# Antibody substitutions against a Bacillus group-specific protein

The target is a group-specific protein from Bacillus, or possibly one domain of it.

Target sequence: MTFEDNRKLGIQQGCIVITDQSQYLVVKKNENYSLLSIATAECINFEVSLEHLEEMVQVDLKEKIQDIIPPENIKIVAQNRI

Starting antibody Fv: VH: QVQLQESGPGLVKPSETLSLTCTVSGFSHSDLWIHWVRQAPGKGLEWLGVINSDGTTTYNTPFTSRLTISVDTSKNQFSLKLSSVTAADTAVYYCAREDSSYLDHWGQGTLVTVSS VL: EIVLTQSPDFQSVTPKEKVTITCRASQSVSSLLHWYQQKPDQSPKLLIKHAKTLVSGIPSRFSGSGSGTDFTLTINSLEAEDAATYYCQQERNGRATFGQGTKLEIK

Predicted starting complex, target first:
């Protein structure tokens, strides 16, 4: 199999965006999209459509996107206390 | 942790070039965004421009003809030059580091007086 | 250029009162609006980032709200040390602007 995947690693609801500075979960709020910091649980509300979120990260936050992990490749695991 | 310090001459004659240096230390990564902001006595904050450690700059529009911001990465020093100064350029000059669009660390500022 | 307009320019306030300062942007800045405190002869100090997030070490009497174009900084029980000038700031499209400042004095 080969295919030309011209759908770039696209930002979508529930993906994790990895930048040179942080890791963010993309969440939806009231028809708009926001970034939830994985490390701090702080949310940055952008009030933009999904298609503009990548530009906001790179232009406004000045963070370089290094990877985008699709929701189907993400697992949240609660571990027992030691 | 992150520290910024402005340095340069406190007195500059009209029509000459104001030249300042911001020395940055204590950072944990190499990609820095450093802003220059000034404040005339009794006035508000005025943004002058920003530079990335890779040399990319953006200047505030009124200053594009007179302002040069540069970086020497080997010394972690960021420089500001403002040409053809007048008394209106008398101000405290600050450098500040940006994180995610906000300026989280500021230098102490240095007063530059433009006077004969 | 995105203009930030603060209101009021000046306010004289009694200790323990609630103080509200507004910042209006000429275009949407989403949640990327930040608040700074500056005391005489000092550098600005970041209080609130991303409209609502209180910076570590800042007293909980400070809070921020808003998104888009209309933002508010609230001091929920003013203390004497809060006498200062307050600025809002944004950096949409790589170009920063500051509000003109709001000076608070204690009666």
């Amino acid at each position: 199999m080969t295919f030309e995947d011209n759908r770039k690693l696209g930002i979508q609801q529930g993906c994790i965006v990895i930048t040179d500075q942080s890791q963010y979960l993309v969440v939806k709020k009231n028809e708009n999209y926001s970034l939830l910091s994985i490390a701090t649980a702080e949310c940055i509300n952008f009030e933009v459509s999904l298609e503009h979120l990548e530009e906001m990260v790179q232009v406004d936050l000045k963070e370089k996107i290094q990877d985008i992990i699709p929701p189907e490749n993400i697992k949240i695991v609660a571990q027992n206390r030691i | 942790q992150v520290q910024l310090q402005e340095s340069g001459p406190g007195l500059v004659k009209p029509s000459e070039t104001l030249s300042l240096t911001c020395t940055v230390s204590g950072f944990s990564h190499s990609d820095l965004w450093i802003h220059w902001v000034r404040q005339a006595p009794g006035k508000g904050l005025e943004w002058l421009g920003v530079i990335n450690s890779d040399g990319t700059t953006t200047y505030n529009t009124p200053f594009t003809s007179r302002l040069t911001i540069s970086v020497d990465t080997s010394k972690n020093q960021f420089s500001l030059k403002l040409s053809s100064v007048t008394a209106a350029d008398t101000a405290v000059y600050y450098c500040a580091r940006e994180d995610s669009s906000y300026l989280d660390h500021w230098g102490q500022g240095t007063l530059v007086t433009v006077s004969s | 250029e995105i203009v930030l307009t603060q209101s009021p320019d000046f306010q004289s306030v009694t200790p323990k009162e609630k103080v509200t300062i507004t910042c209006r942007a000429s275009q949407s800045v989403s949640s990327l609006l930040h608040w700074y405190q500056q005391k005489p002869d000092q550098s600005p100090k970041l209080l609130i980032k991303h409209a609502k997030t209180l910076v570590s070490g800042i007293p909980s009497r400070f809070s921020g709200s808003g998104s888009g174009t209309d933002f508010t900084l609230t001091i929920n029980s003013l203390e004497a040390e809060d006498a200062a000038t307050y600025y809002c700031q944004q950096e949409r499209n790589g170009r920063a602007t500051f509000g003109q400042g709001t000076k608070l004095e204690i009666k």

The site spans target residues D20 to S22, Y24, E42 to E47, M56 and V59 to K64, a mixture of loop, strand and helix. Numbering runs sequentially along each chain, without an antibody scheme. All structures and effects come from a model's assessment of the interface, so none is measured.

## Mutant 1

Problem: The starting design has no reliable pose, so the contacts of light-chain framework residue K49 are unknown. Is K49Y at least as good?

Solution: No, it is predicted to fall short. Its pose is also uncertain, so contacts cannot explain the loss.

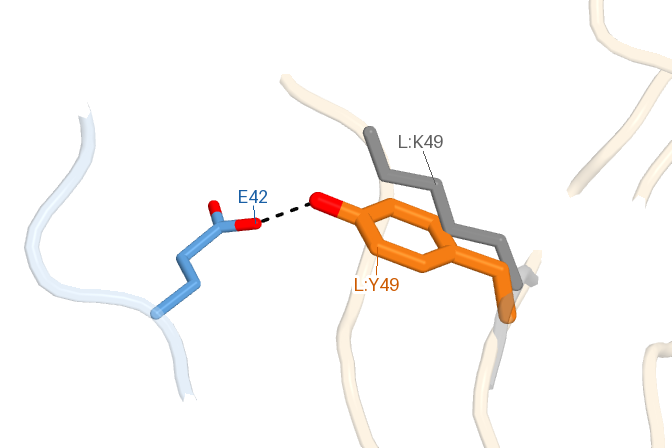
Light-chain K49Y is shown with target E42, with the old side chain gray, the new one orange and the target blue. Here and below, any dashes link polar atoms that lie close in one sampled model; the text follows the consensus of the predictions, so the two can differ.

## Mutant 2

Problem: Heavy-chain D31, in CDR-H1, likewise has no known contacts. Do you agree that D31N improves on the start?

Solution: Yes, it is predicted to bind better, and D31N is carried forward. N31 hydrogen-bonds to target D20 and the backbone of target K62. The neutral amide can donate hydrogen bonds where aspartate would probably be repelled.

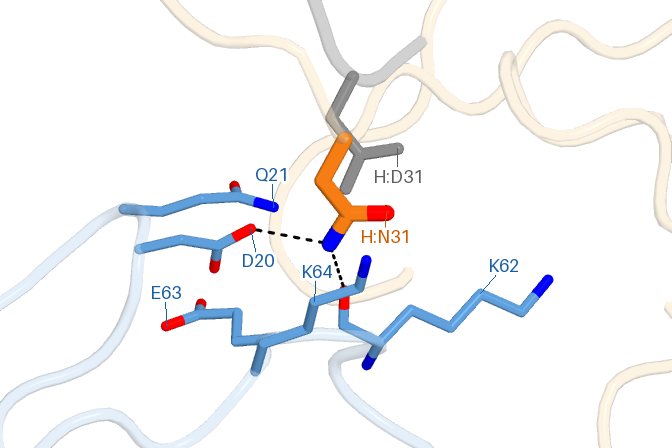
Heavy-chain D31N is shown with target D20, Q21 and K62 to K64.

## Mutant 3

Problem: Light-chain S31, in CDR-L1, rests against target N45 and hydrogen-bonds to its backbone. Does binding survive S31F intact?

Solution: No, predicted binding weakens, and the pose becomes uncertain. Phenylalanine lacks the hydroxyl and may be too bulky so near the target backbone.

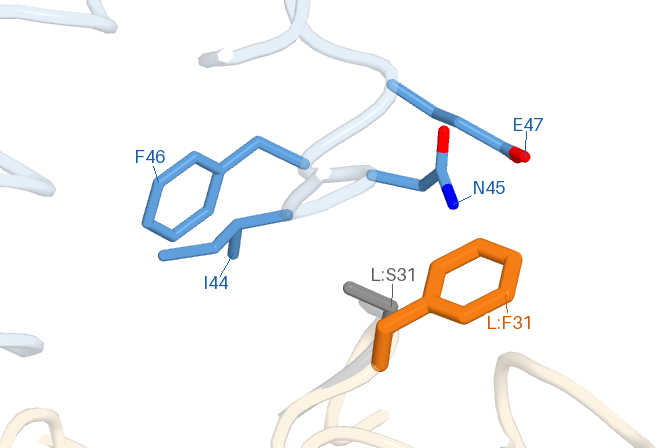
Light-chain S31F is shown with target I44 to E47.

## Mutant 4

Problem: Heavy-chain S100, in CDR-H3, hydrogen-bonds to target E63. Would you expect S100W to destabilise the complex?

Solution: Yes, the modelled complex is greatly destabilised. No dependable pose emerges, perhaps because the large indole cannot fit where serine sits.

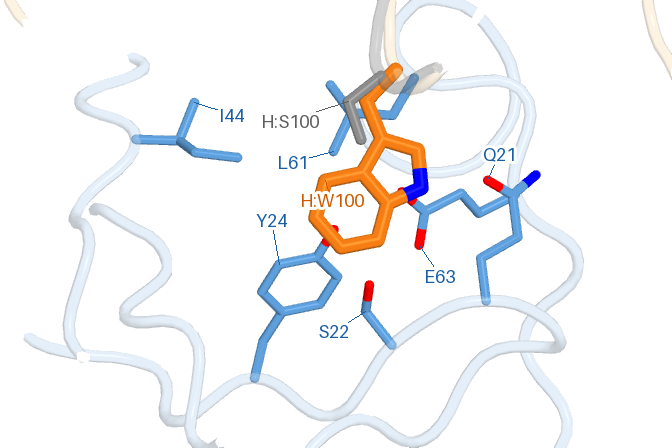
Heavy-chain S100W is laid onto the earlier design's pose, among target Q21, S22, Y24, I44, L61 and E63.

## Mutant 5

Problem: Light-chain L32, in CDR-L1, lies against target F46 and D60. Does L32V at least equal the best design so far?

Solution: No, it is predicted to fall far short and cannot be placed reliably. Valine is also hydrophobic, but probably too short to reach the same surface.

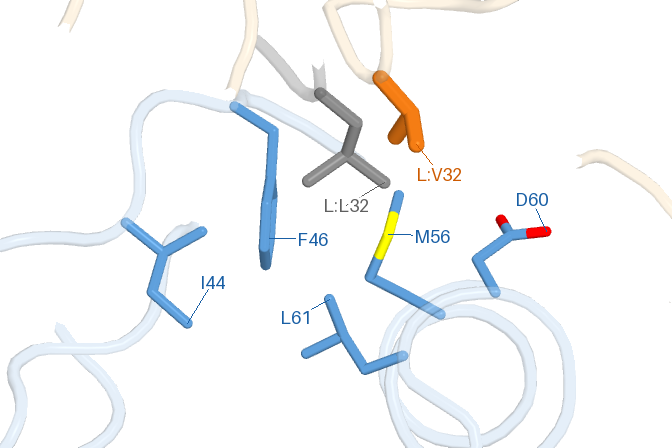
Light-chain L32V is shown with target I44, F46, M56, D60 and L61.

## Mutant 6

Problem: Light-chain N93, in CDR-L3, hydrogen-bonds through its backbone to target D60. Is it fair to claim that N93L binds better?

Solution: No, predicted binding is about equal, and N93 stays. Leucine keeps the same backbone bond, which likely explains the tolerance.

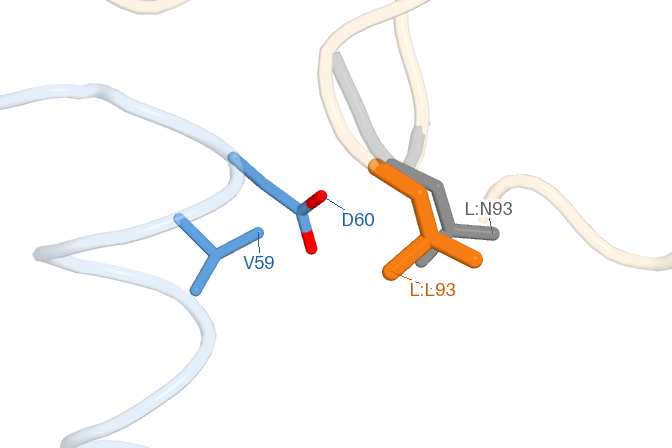
Light-chain N93L is shown with target V59 and D60.

## Mutant 7

Problem: Heavy-chain H29, in CDR-H1, contacts target Q21, while the light-chain N93 backbone bonds to target D60. Does binding withstand H29R together with N93P?

Solution: No, predicted binding weakens sharply, leaving no trustworthy pose. Proline could disrupt the backbone bond, or arginine could fit poorly, but neither substitution is tested alone.

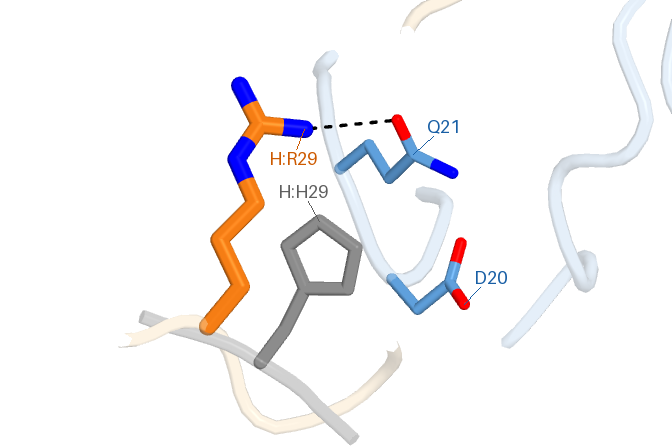
Heavy-chain H29R is shown with target D20 and Q21.

## Mutant 8

Problem: Heavy-chain E98, in CDR-H3, lies against target K62 in a salt bridge, and light-chain H50, in CDR-L2, contacts target I44. Would E98V with H50W destabilise the complex?

Solution: Yes, severe destabilisation is predicted, and the pose is unresolved. Valine cannot form the salt bridge and tryptophan may crowd target I44, though their effects cannot be separated.

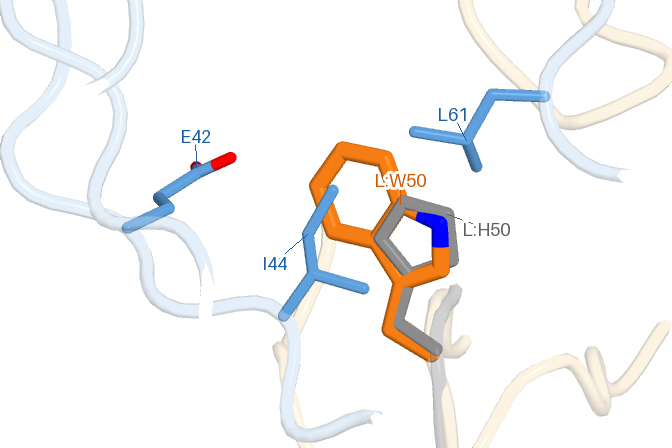
Light-chain H50W is laid onto the earlier design's pose, with target E42, I44 and L61.

## Mutant 9

Problem: Heavy-chain D99, in CDR-H3, sits close to target E63. Does D99K clear the bar set by the best design so far?

Solution: Yes, by a wide predicted margin, and D99K is carried forward. K99 only grazes target Q21, so the gain probably comes from ending the repulsion between negative charges.

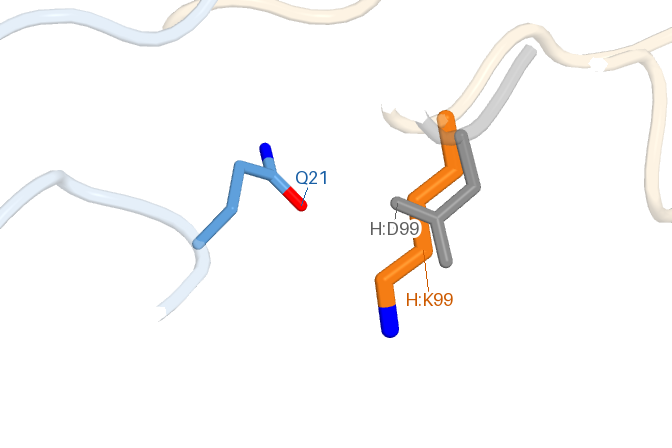
Heavy-chain D99K is shown with target Q21.

## Mutant 10

Problem: Heavy-chain N31 now rests against target D20 and K64, hydrogen-bonding to D20 and the K62 backbone. Do you agree that N31L is an improvement?

Solution: No, it is predicted to bind worse. Leucine retains only the packing against target D20. Its size resembles asparagine's, which suggests that the amide's hydrogen bonds matter.

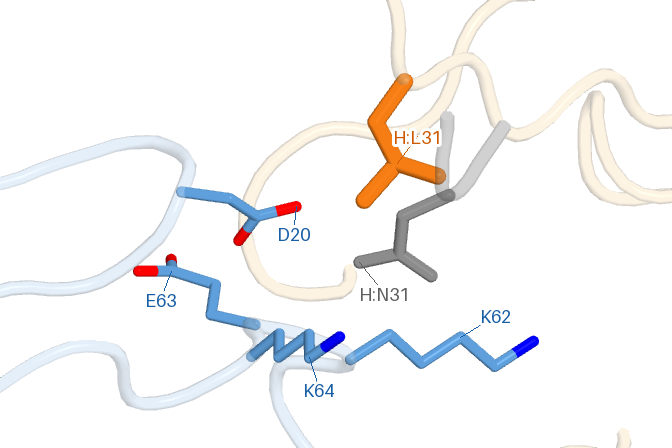
Heavy-chain N31L is shown with target D20 and K62 to K64.

## Mutant 11

Problem: Heavy-chain N31 still engages target D20, K62 and K64. Does binding come through N31Y intact?

Solution: No, computed binding weakens. Tyrosine lies against target D20 and K64 without asparagine's hydrogen bonds. Elsewhere, heavy-chain E98 loses its salt bridge to target K62, while light-chain L32 gains contact with target L61. Packing apparently fails to replace the polar contacts.

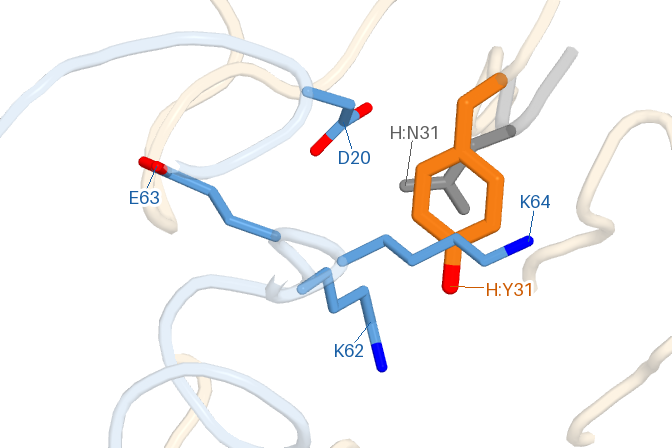
Heavy-chain N31Y is shown with target D20 and K62 to K64.

## Mutant 12

Problem: Heavy-chain K99 grazes target Q21, and light-chain E91, in CDR-L3, forms a salt bridge with target K62. Would you expect K99Y with E91N to destabilise the complex?

Solution: No, the modelled complex is stabilised, and both substitutions are carried forward. Y99 settles against target Q21, while N91 only brushes target D60 and K62. Light-chain S30 gains a hydrogen bond to the target F46 backbone, and heavy-chain S100 loses its bond to target E63. The new contacts may outweigh those lost, but neither substitution can be credited alone.

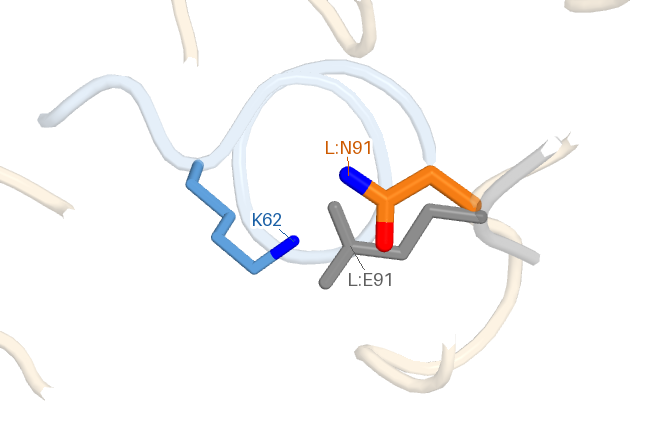
Light-chain E91N is shown with target K62.

## Mutant 13

Problem: Heavy-chain S100 now makes only light contact with target Y24, I44, L61 and E63. Is S100H at least as good as the best design so far?

Solution: No, it is predicted to fall short. Histidine hydrogen-bonds to target S22, Y24 and E63, but heavy-chain N31 loses its packing with target K64, as does light-chain T53 with target E42. Fitting the ring may shift the wider interface.

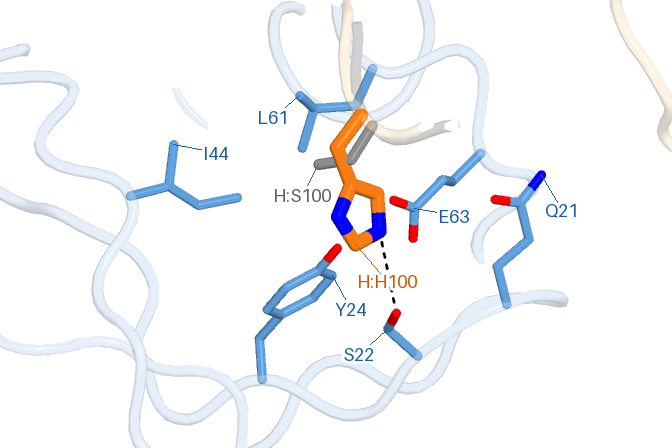
Heavy-chain S100H is shown with target Q21, S22, Y24, I44, L61 and E63.

## Mutant 14

Problem: Light-chain N91 brushes target D60 and K62. Would you accept the claim that N91G binds better?

Solution: No, predicted binding is worse. Glycine keeps only a faint contact with target D60, and may leave a gap or loosen the loop.

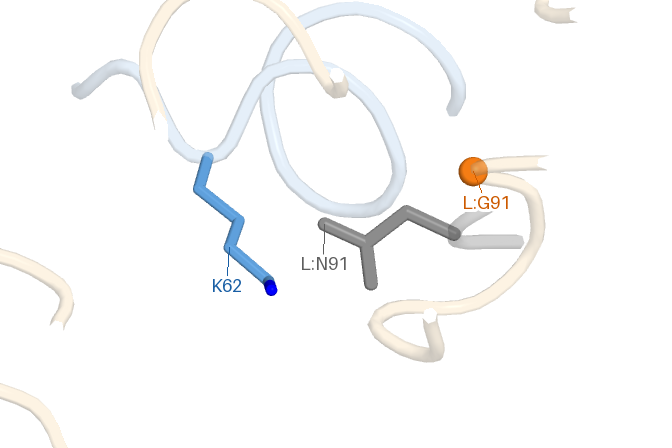
Light-chain N91G is shown with target K62.

## Mutant 15

Problem: Heavy-chain S100 lightly touches target Y24, I44, L61 and E63. Does binding survive S100P intact?

Solution: No, predicted binding drops steeply, and the pose becomes unreliable. Proline restricts the backbone and may distort CDR-H3.

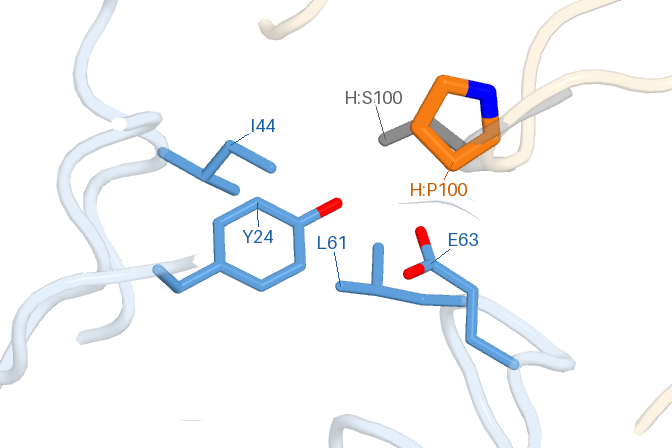
Heavy-chain S100P is shown with target Y24, I44, L61 and E63.

## Mutant 16

Problem: Heavy-chain S100 has the same light contacts. Would S100G destabilise the complex?

Solution: Yes, a large destabilisation is predicted. Glycine merely skims target L61. The lost contacts seem too slight to explain this, so added loop flexibility may contribute.

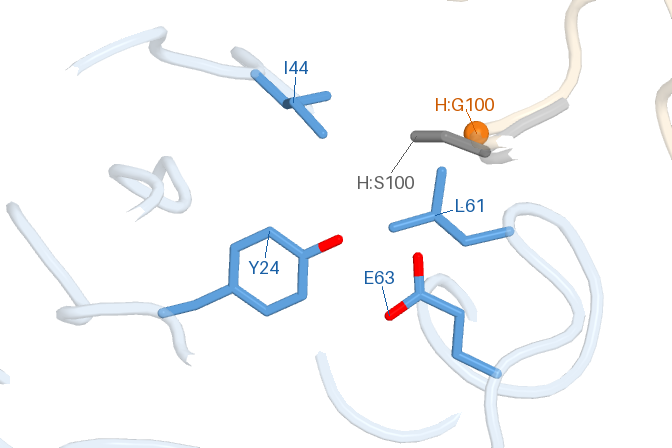
Heavy-chain S100G is shown with target Y24, I44, L61 and E63.

## What this target wants from a binder

Mutant 12 ranks best, differing from the start by heavy-chain D31N and D99Y and light-chain E91N. It is predicted to bind far better than the start, with moderate confidence in its interface.

Final design: VH: QVQLQESGPGLVKPSETLSLTCTVSGFSHSNLWIHWVRQAPGKGLEWLGVINSDGTTTYNTPFTSRLTISVDTSKNQFSLKLSSVTAADTAVYYCAREYSSYLDHWGQGTLVTVSS VL: EIVLTQSPDFQSVTPKEKVTITCRASQSVSSLLHWYQQKPDQSPKLLIKHAKTLVSGIPSRFSGSGSGTDFTLTINSLEAEDAATYYCQQNRNGRATFGQGTKLEIK

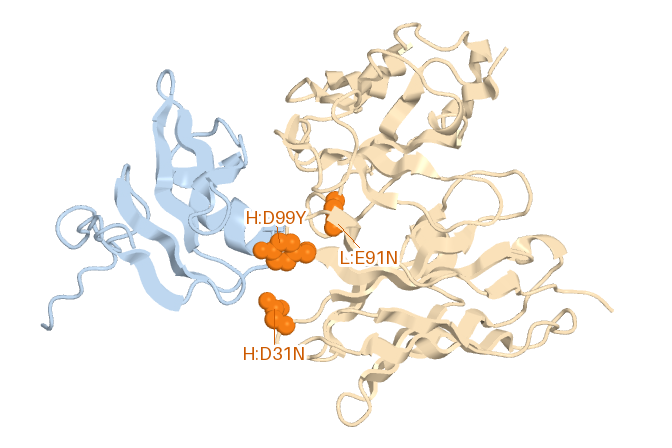
The final complex shows the target in pale blue and the binder in pale orange, with side chains that differ from the start as orange spheres.

On the heavy chain, the predictions favor asparagine at 31, bonding to target D20 and the K62 backbone. W33 and acidic E98 meet the side chain of target K62. Position 99 does better without a negative charge, and tyrosine there rests against target Q21. At 100, small, polar serine beats every replacement tried.

On the light chain, they favor serines at 30 and 31, bonding to the backbone of target F46 and N45, and leucine's reach at 32. H50 meets target I44 and T53 meets target E42, while basic K49 and R92 pair with target E42 and D60 respectively. Position 93 bonds through its backbone and accepts asparagine or leucine.

The predictions argue against acids at heavy-chain 31 and 99, near target D20 and E63, and against bulky rings at heavy-chain 100 or light-chain 31. They also disfavor glycine or proline at heavy-chain 100 and glycine at light-chain 91, where even lightly contacting residues appear to matter.